The target is the putative RNase MJ1380 from Methanocaldococcus jannaschii: MSKRDVKAFLYDILESANDVIEFTKDIDYNEFINNKMIRYAVIRALEIIGEASRYINNDFREKFPNVPWKEMVGLRNILIHKYFGIDYILLWKIVKEDVPKIKKEVEIV

The starting binder is an antibody Fv: VH: EVQLVQSGAEVKKPGASVKVSCKASGYDFTRYTIHWVRQAPGQGLEWIGYISPHNGETTYARKFQGRVTMTADTSTSTVYMELSSLRSEDTAVYYCARTNGEFGDAFDYWGQGTLVTVSS VL: DVQVTQSPSSLSASVGDRVTITCRSSQSIDDDDPGNSLSWYLHKPGKAPQLLIYEVSIRDSGVPDRFSGSGSGTDFTLTISSLQPEDFATYYCQQSYSGTSTFGQGTKVEIK

The predicted pose of the binder on its target:
């Protein structure tokens, strides 16, 4: 994997993490659940984090073990539970707790 | 440290039920799905189903639909799997396992297994 | 329902050998199909299964780099580049599809 390819994926991860933070920084859970446009944007940003994370090779991941790679990769699967409805309580926890950690750890890379 | 600790071995007669517990620790119990997998003697691994503690959603393999019930108790961080109308072919080691992320599809942490023996 | 078939069902190998186990799914796995993925496990009698590979090719934390996964579509491979004494075990592939799971029949790797 070239340096350019890894940098592009890391940029996508960081940009999407920043988007999630920006879209949700001034709202609470009740506002979040009542705003379909923000929920769609947040879900898509999280899926981009998951998709980009899949293309980071094993050797690179092992150099930065503090990055939560497997949790990030799983984010592409958010819509797997779409038939029974998305668990917005869990999604909100990811937005408020996990995304800032993802940003912090990926920035150090 | 993530741990899944299961209840002890059970011996049951055909037609009875068994309820196996799986107590989770070391992580936020409500954020991860718990799956159940069994292995009968001389056989491979067989997926039974899952429960999502955060919303109570369950899905069971077709073979077990109608005989299996999974429940979660968030106050004790424990998942239960109950299998009813037991037959001798239900003799197996039963495992609980956690997904490798909130939306993960693989199982990175497993319980130690619970032997259920069904004999007349 | 997804069907998953492993081959071979068993093999004998020596320490240091390169070992290849294949897994074929009845349902094609696309990169754009969330919730449709393939994983590999190692299982020894009396122990819980151990995750080796998830998402076709991603090694789980702490798994030695002699283990690698590859494949696309319906055909997938677990490779052990240099077999070690602790690698004698039964190996399972697992396909996840829309929240459900199916395990392959297993491949027993024996010392010879």
């Amino acid at each position: 994997m070239s340096k350019r390819d890894v940098k592009a994926f890391l940029y996508d991860i960081l940009e999407s993490a920043n988007d999630v933070i920006e879209f949700t920084k001034d709202i609470d859970y009740n506002e979040f659940i009542n705003n379909k446009m923000i929920r769609y944007a947040v879900i898509r940003a999280l899926e981009i984090i998951g998709e980009a994370s899949r293309y980071i090779n094993n050797d690179f991941r092992e150099k930065f073990p503090n990055v939560p790679w497997k949790e990030m990769v799983g984010l592409r699967n958010i819509l797997i539970h779409k038939y029974f409805g998305i668990d917005y309580i869990l999604l909100w926890k990811i937005v408020k707790e996990d995304v800032p950690k993802i940003k912090k750890e990926v920035e150090i890379v | 440290e993530v741990q899944l600790v299961q209840s002890g071995a059970e011996v049951k007669k055909p037609g009875a039920s068994v309820k196996v517990s799986c107590k989770a620790s070391g992580y936020d119990f409500t954020r991860y799905t718990i799956h159940w997998v069994r292995q009968a003697p001389g056989q491979g691994l067989e997926w039974i189903g899952y429960i999502s503690p955060h919303n109570g959603e369950t899905t069971y393999a077709r073979k077990f639909q109608g005989r299996v019930t999974m429940t979660a108790d968030t106050s004790t961080s424990t998942v239960y799997m109950e299998l009813s109308s037991l037959r001798s072919e239900d003799t197996a080691v039963y495992y609980c396992a956690r997904t490798n992320g909130e939306f993960g599809d693989a199982f990175d942490y497993w319980g130690q297994g619970t032997l259920v023996t069904v004999s007349s | 329902d997804v069907q998953v078939t492993q081959s071979p069902s068993s093999l004998s190998a020596s320490v240091g050998d390169r070992v290849t186990i294949t897994c074929r799914s009845s349902q094609s796995i696309d990169d754009d199909d969330p919730g449709n993925s393939l994983s590999w496990y190692l299982h020894k009698p009396g122990k819980a299964p151990q995750l080796l590979i998830y998402e076709v090719s991603i090694r789980d934390s702490g798994v030695p780099d002699r283990f690698s996964g590859s494949g696309s579509g319906t055909d997938f491979t677990l490779t052990i580049s240099s077999l070690q004494p602790e690698d004698f075990a039964t190996y399972y592939c697992q396909q996840s599809y829309s929240g459900t799971s199916t395990f392959g029949q297993g491949t027993k790797v024996e010392i010879k």

The site is mostly helical, with hydrophobic residues such as V73, L75, L90 and I94 among many charged ones. Antibody residues carry H: or L: for the heavy or light chain, target residues have no prefix, and numbering runs sequentially along each chain. All structures and binding effects here are computed, and none has been measured. Each variant is compared with its parent, the best design so far.

## Tyrosine at L:58

Problem: What does I to Y at position L:58, in CDR-L2, do?

Solution: Predicted affinity falls. Isoleucine rests against R61 and V73. Tyrosine keeps R61, reaches N57 and hydrogen-bonds to the R54 backbone, but leaves V73. The ring may suit this spot less well than an aliphatic side chain.

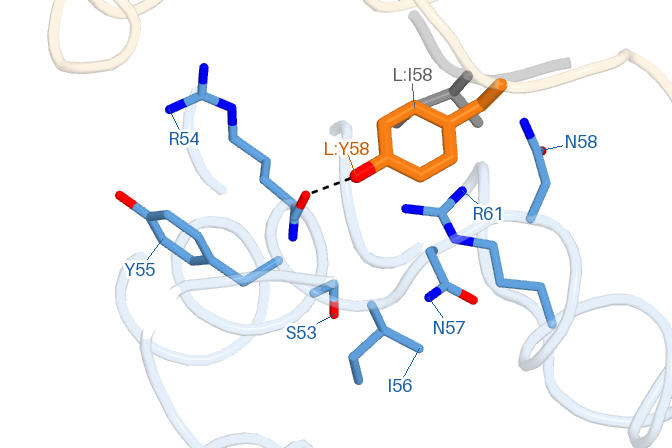
I to Y at position L:58, with the old side chain gray, the new one orange and target residues, including R54, N57 and R61, blue. Only one of the repeated predictions is pictured each time, with dashes for its possible hydrogen bonds; the description keeps to bonds found in a majority of the models.

## Lysine at H:54

Problem: How does H to K at position H:54, in CDR-H2, fare?

Solution: It ranks worse. Lysine still touches D87 but trades histidine's hydrogen bond to it for one to the G85 backbone. Despite their opposite charges, lysine and D87 form no salt bridge.

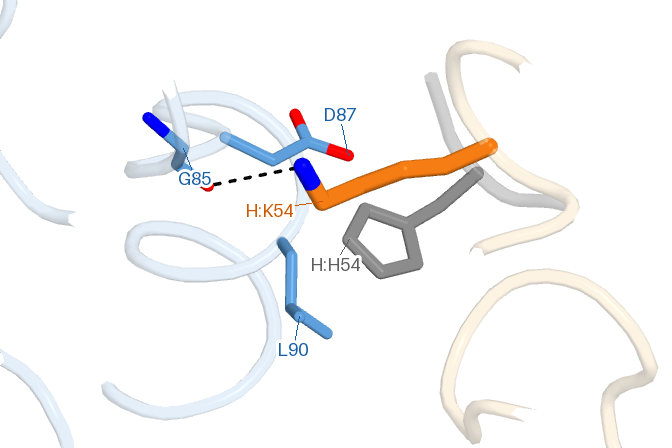
H to K at position H:54, with G85, D87 and L90.

## Lysine at H:31

Problem: Does R to K at position H:31, in CDR-H1, matter?

Solution: Predicted affinity is about unchanged, so the parent stays. Both side chains touch L90 and form salt bridges with E97 and D98, suggesting that either can supply the positive charge.

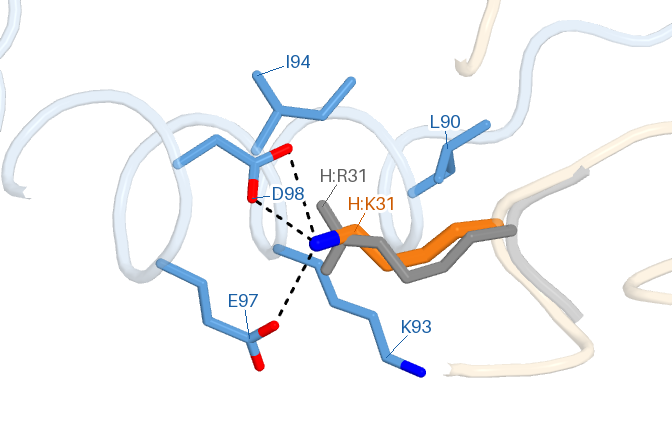
R to K at position H:31, with L90, K93, E97 and D98.

## Leucine at L:35

Problem: What follows from G to L at position L:35, in CDR-L1?

Solution: A large predicted loss. Glycine's backbone hydrogen-bonds to N77, and a bulky side chain may disturb that close approach. The variant cannot be placed reliably on the target, so its contacts offer no firm explanation.

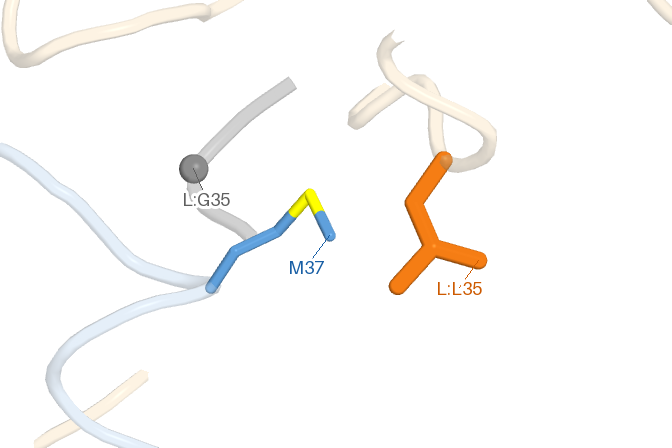
G to L at position L:35, with the parent overlaid on the new pose and target M37 drawn.

## Substitutions in three loops

Problem: What happens on combining H to S at position H:54, E to F at position H:102, F to Y at position H:103 and S to D at position L:98?

Solution: Predicted affinity rises, and this variant becomes the parent. In CDR-H3, H:E102 touched L90 but sat near the negative D98. Phenylalanine removes that like-charge pairing and lies against E71, L75, I94 and D98.

H:Y103 keeps most of the old ring's contacts, H:S54 preserves the hydrogen bond to D87, and L:D98 in CDR-L3 only grazes I80. The change at H:102 is chemically plausible as a contributor, but no substitution can be credited alone.

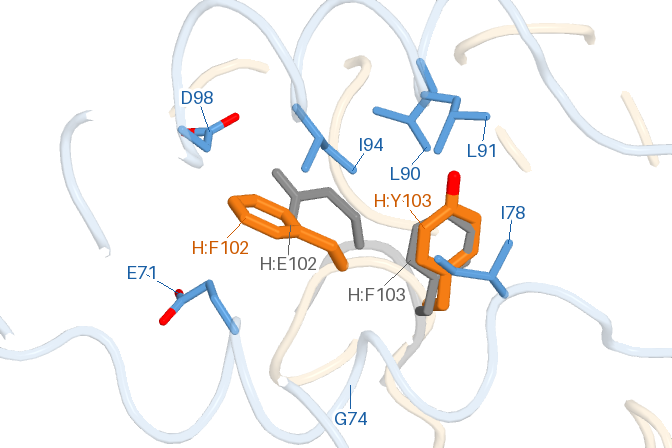
E to F at position H:102 and F to Y at position H:103, with E71, I78, L90, I94 and D98.

## Tryptophan at L:54

Problem: What is the effect of Y to W at position L:54, in the framework?

Solution: It is predicted to be tolerated, without a gain, and is not carried forward. Either ring covers K70 and V73, so the extra bulk seems to add little.

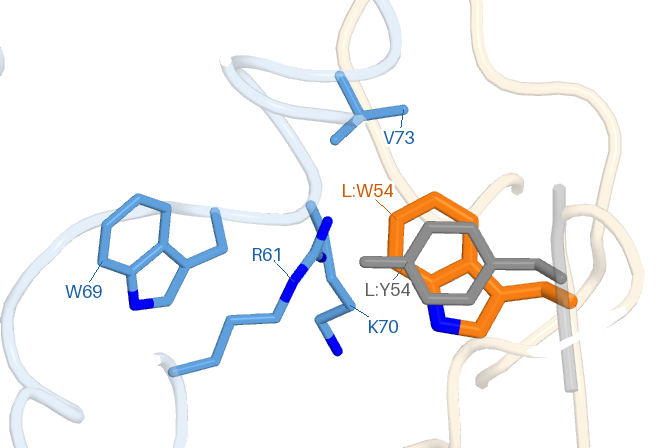
Y to W at position L:54, with R61, W69, K70 and V73.

## Serine at H:103

Problem: How does Y to S at position H:103 compare?

Solution: Predicted affinity decreases. Serine retains the backbone hydrogen bond to N77 but gives up L75, I78, L90 and I94. Covering this hydrophobic patch probably takes a large side chain.

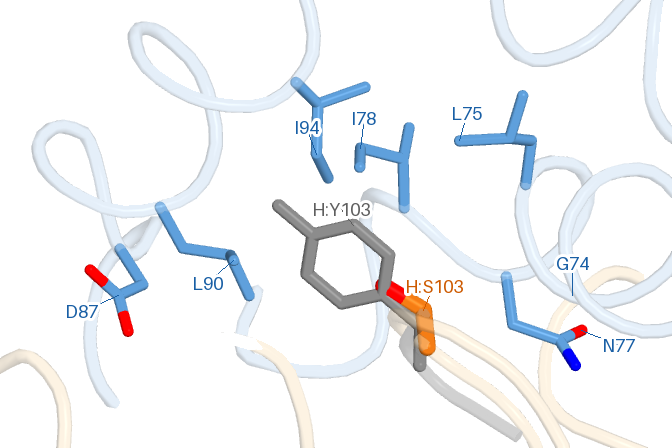
Y to S at position H:103, with L75, N77, I78, L90 and I94.

## Revisiting H:31

Problem: What does R to K at position H:31 do in the current parent?

Solution: Here it is predicted to be advantageous, and it is kept. In this parent, arginine lies close to the positive K93, a pairing absent from the starting design. Lysine avoids it while keeping the salt bridges to E97 and D98, which may explain why the same substitution was neutral earlier.

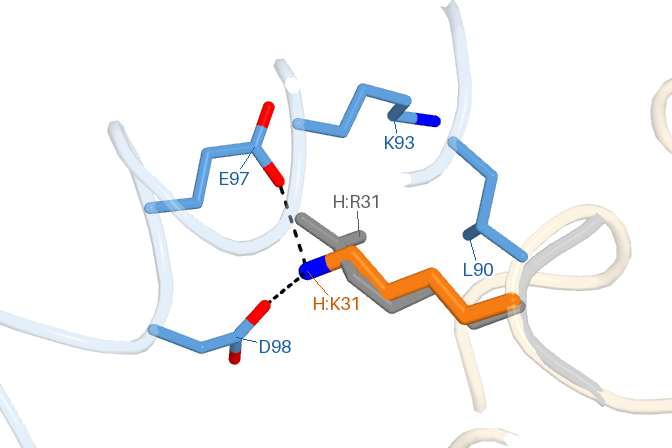
R to K at position H:31, with L90, K93, E97 and D98.

## Valine at L:34

Problem: Where does P to V at position L:34, in CDR-L1, rank?

Solution: Slightly worse than the parent. Proline touches R76, and valine adds N77 and I80, but L:E55 loses its salt bridge to R54. Proline's rigidity may be worth more than the added contacts.

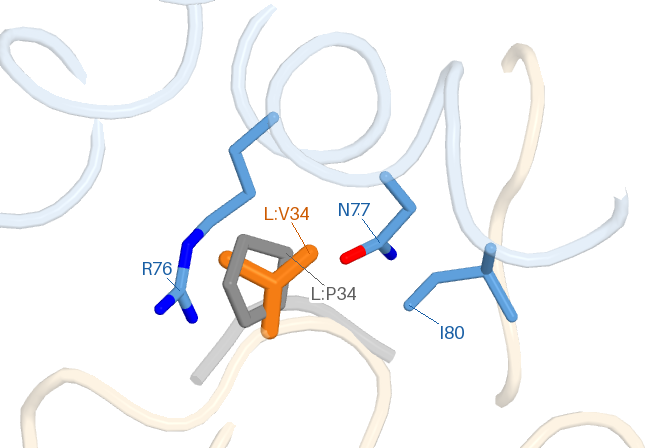
P to V at position L:34, with R76, N77 and I80.

## Valine at L:35

Problem: What about G to V at position L:35?

Solution: It is predicted to be damaging. The backbone hydrogen bond to N77 disappears, valine finds no lasting contact, and nearby L:D31 loses its backbone bond to R76. The loop may need a shape that glycine adopts more easily.

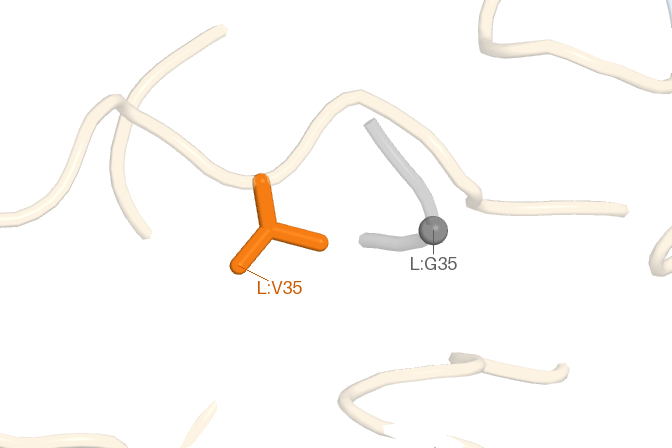
G to V at position L:35, with the parent overlaid on the new pose and no target residue near enough to draw.

## Isoleucine at L:35

Problem: And G to I at position L:35?

Solution: Again, predicted affinity falls. Isoleucine touches R54 and makes a backbone hydrogen bond to R76, but the bond to N77 is gone, as is that between L:D31 and R76. All three branched replacements fare worse, suggesting a need for glycine's small size or flexibility.

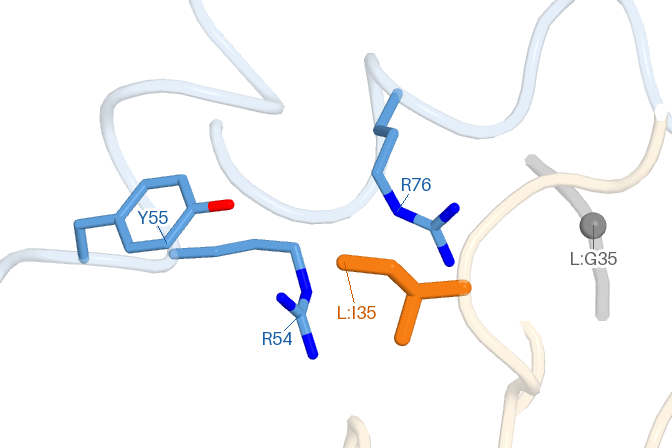
G to I at position L:35, with the parent overlaid on the new pose beside R54, Y55 and R76.

## Substitutions across both chains

Problem: What comes of combining K to R at position H:31, T to N at position H:33, F to W at position H:102 and I to L at position L:58?

Solution: The variant ranks worse. H:R31 restores the like-charge pairing with K93, while H:33 makes no lasting contact either way. H:W102 keeps phenylalanine's partners and adds target I102, and leucine at L:58 keeps R61 and V73. Undoing the earlier predicted gain at H:31 probably contributes, though the others may share the cost.

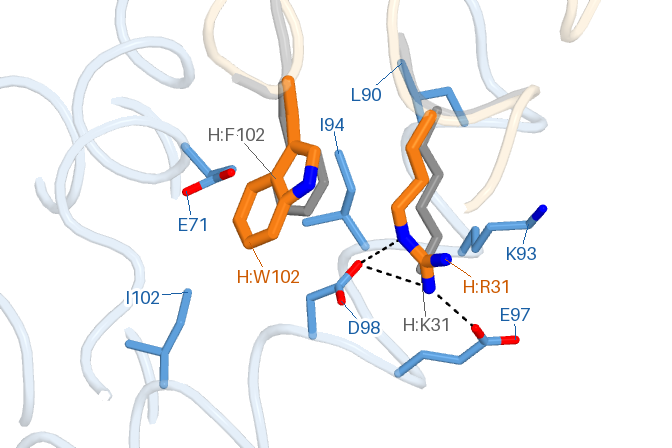
F to W at position H:102 and K to R at position H:31, with target E71, K93, E97, D98 and I102.

## Glutamate at L:59

Problem: How does the design respond to R to E at position L:59, in CDR-L2?

Solution: With a predicted loss. Arginine forms salt bridges with D59 and E62. Glutamate still hydrogen-bonds to N58 but forfeits both bridges, and its negative charge is probably unwelcome by this acidic pair.

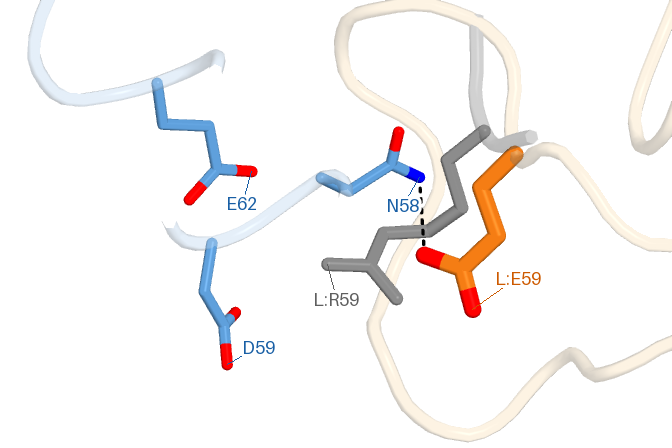
R to E at position L:59, with target N58, D59 and E62.

## Leucine at L:58

Problem: What does I to L at position L:58 do alone?

Solution: Predicted affinity increases slightly, making this the new parent. Leucine touches R61 and V73 as isoleucine did, perhaps with a better fit. L:Y54 gains a hydrogen bond to R61, but that also appears in the previous two variants, so the contacts do not settle the cause. The earlier combination gave no sign of this small benefit.

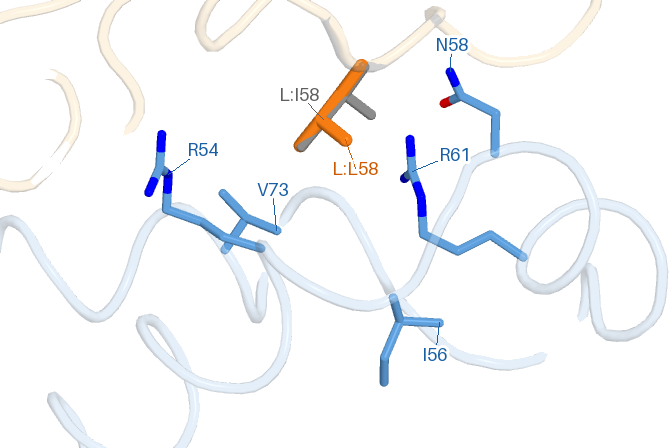
I to L at position L:58, with R54, N58, R61 and V73.

## Substitutions in the heavy chain

Problem: What is the joint effect of T to D at position H:30, S to A at position H:54, T to L at position H:58 and F to Y at position H:102?

Solution: Predicted affinity decreases. H:Y102 keeps the ring's contacts and adds a hydrogen bond to D98. However, H:D30 loses threonine's hydrogen bond to K93, and H:A54 lacks the hydroxyl that bonded to D87. H:58, which only brushed F84, now has no lasting contact. The lost bonds may outweigh the new one, but the effects cannot be separated.

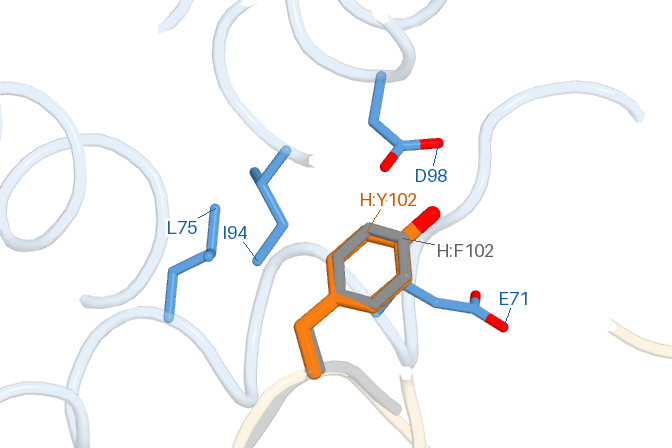
F to Y at position H:102, with E71, L75, I94 and D98.

## What this target wants

The best design is the variant made by I to L at position L:58 alone: VH: EVQLVQSGAEVKKPGASVKVSCKASGYDFTKYTIHWVRQAPGQGLEWIGYISPSNGETTYARKFQGRVTMTADTSTSTVYMELSSLRSEDTAVYYCARTNGFYGDAFDYWGQGTLVTVSS VL: DVQVTQSPSSLSASVGDRVTITCRSSQSIDDDDPGNSLSWYLHKPGKAPQLLIYEVSLRDSGVPDRFSGSGSGTDFTLTISSLQPEDFATYYCQQSYDGTSTFGQGTKVEIK

It also inherits H:K31, H:S54, H:F102, H:Y103 and L:D98. It ranks far better than the start, and its interface is predicted with confidence.

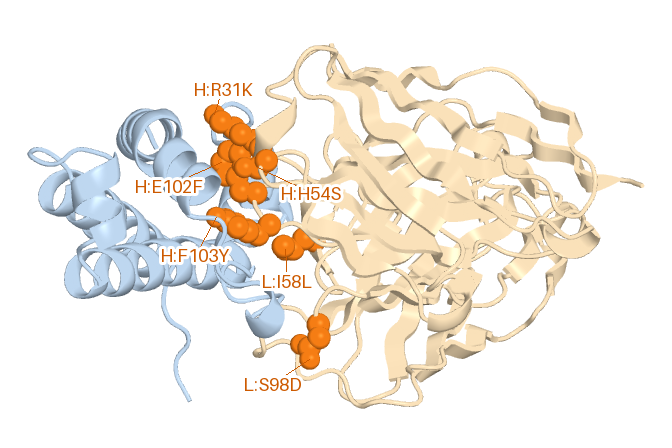
The final complex, with the target pale blue, the binder pale orange and side chains that differ from the start as orange spheres.

The predictions favor aromatic rings at H:102 and H:103 over the hydrophobic patch around L75 and I94. Beside V73, they favor an aromatic residue at L:54 and an aliphatic one at L:58, with leucine slightly ahead. The acidic pairs call for positive partners: lysine at H:31 for E97 and D98, and arginine at L:59 for D59 and E62.

They also favor keeping glycine at L:35 against N77 and, more mildly, proline at L:34. Small hydroxyl side chains at H:30 and H:54 look useful, though that evidence comes from combined substitutions. The choices to avoid are branched side chains at L:35, serine at H:103, glutamate at L:59, tyrosine at L:58 and lysine at H:54.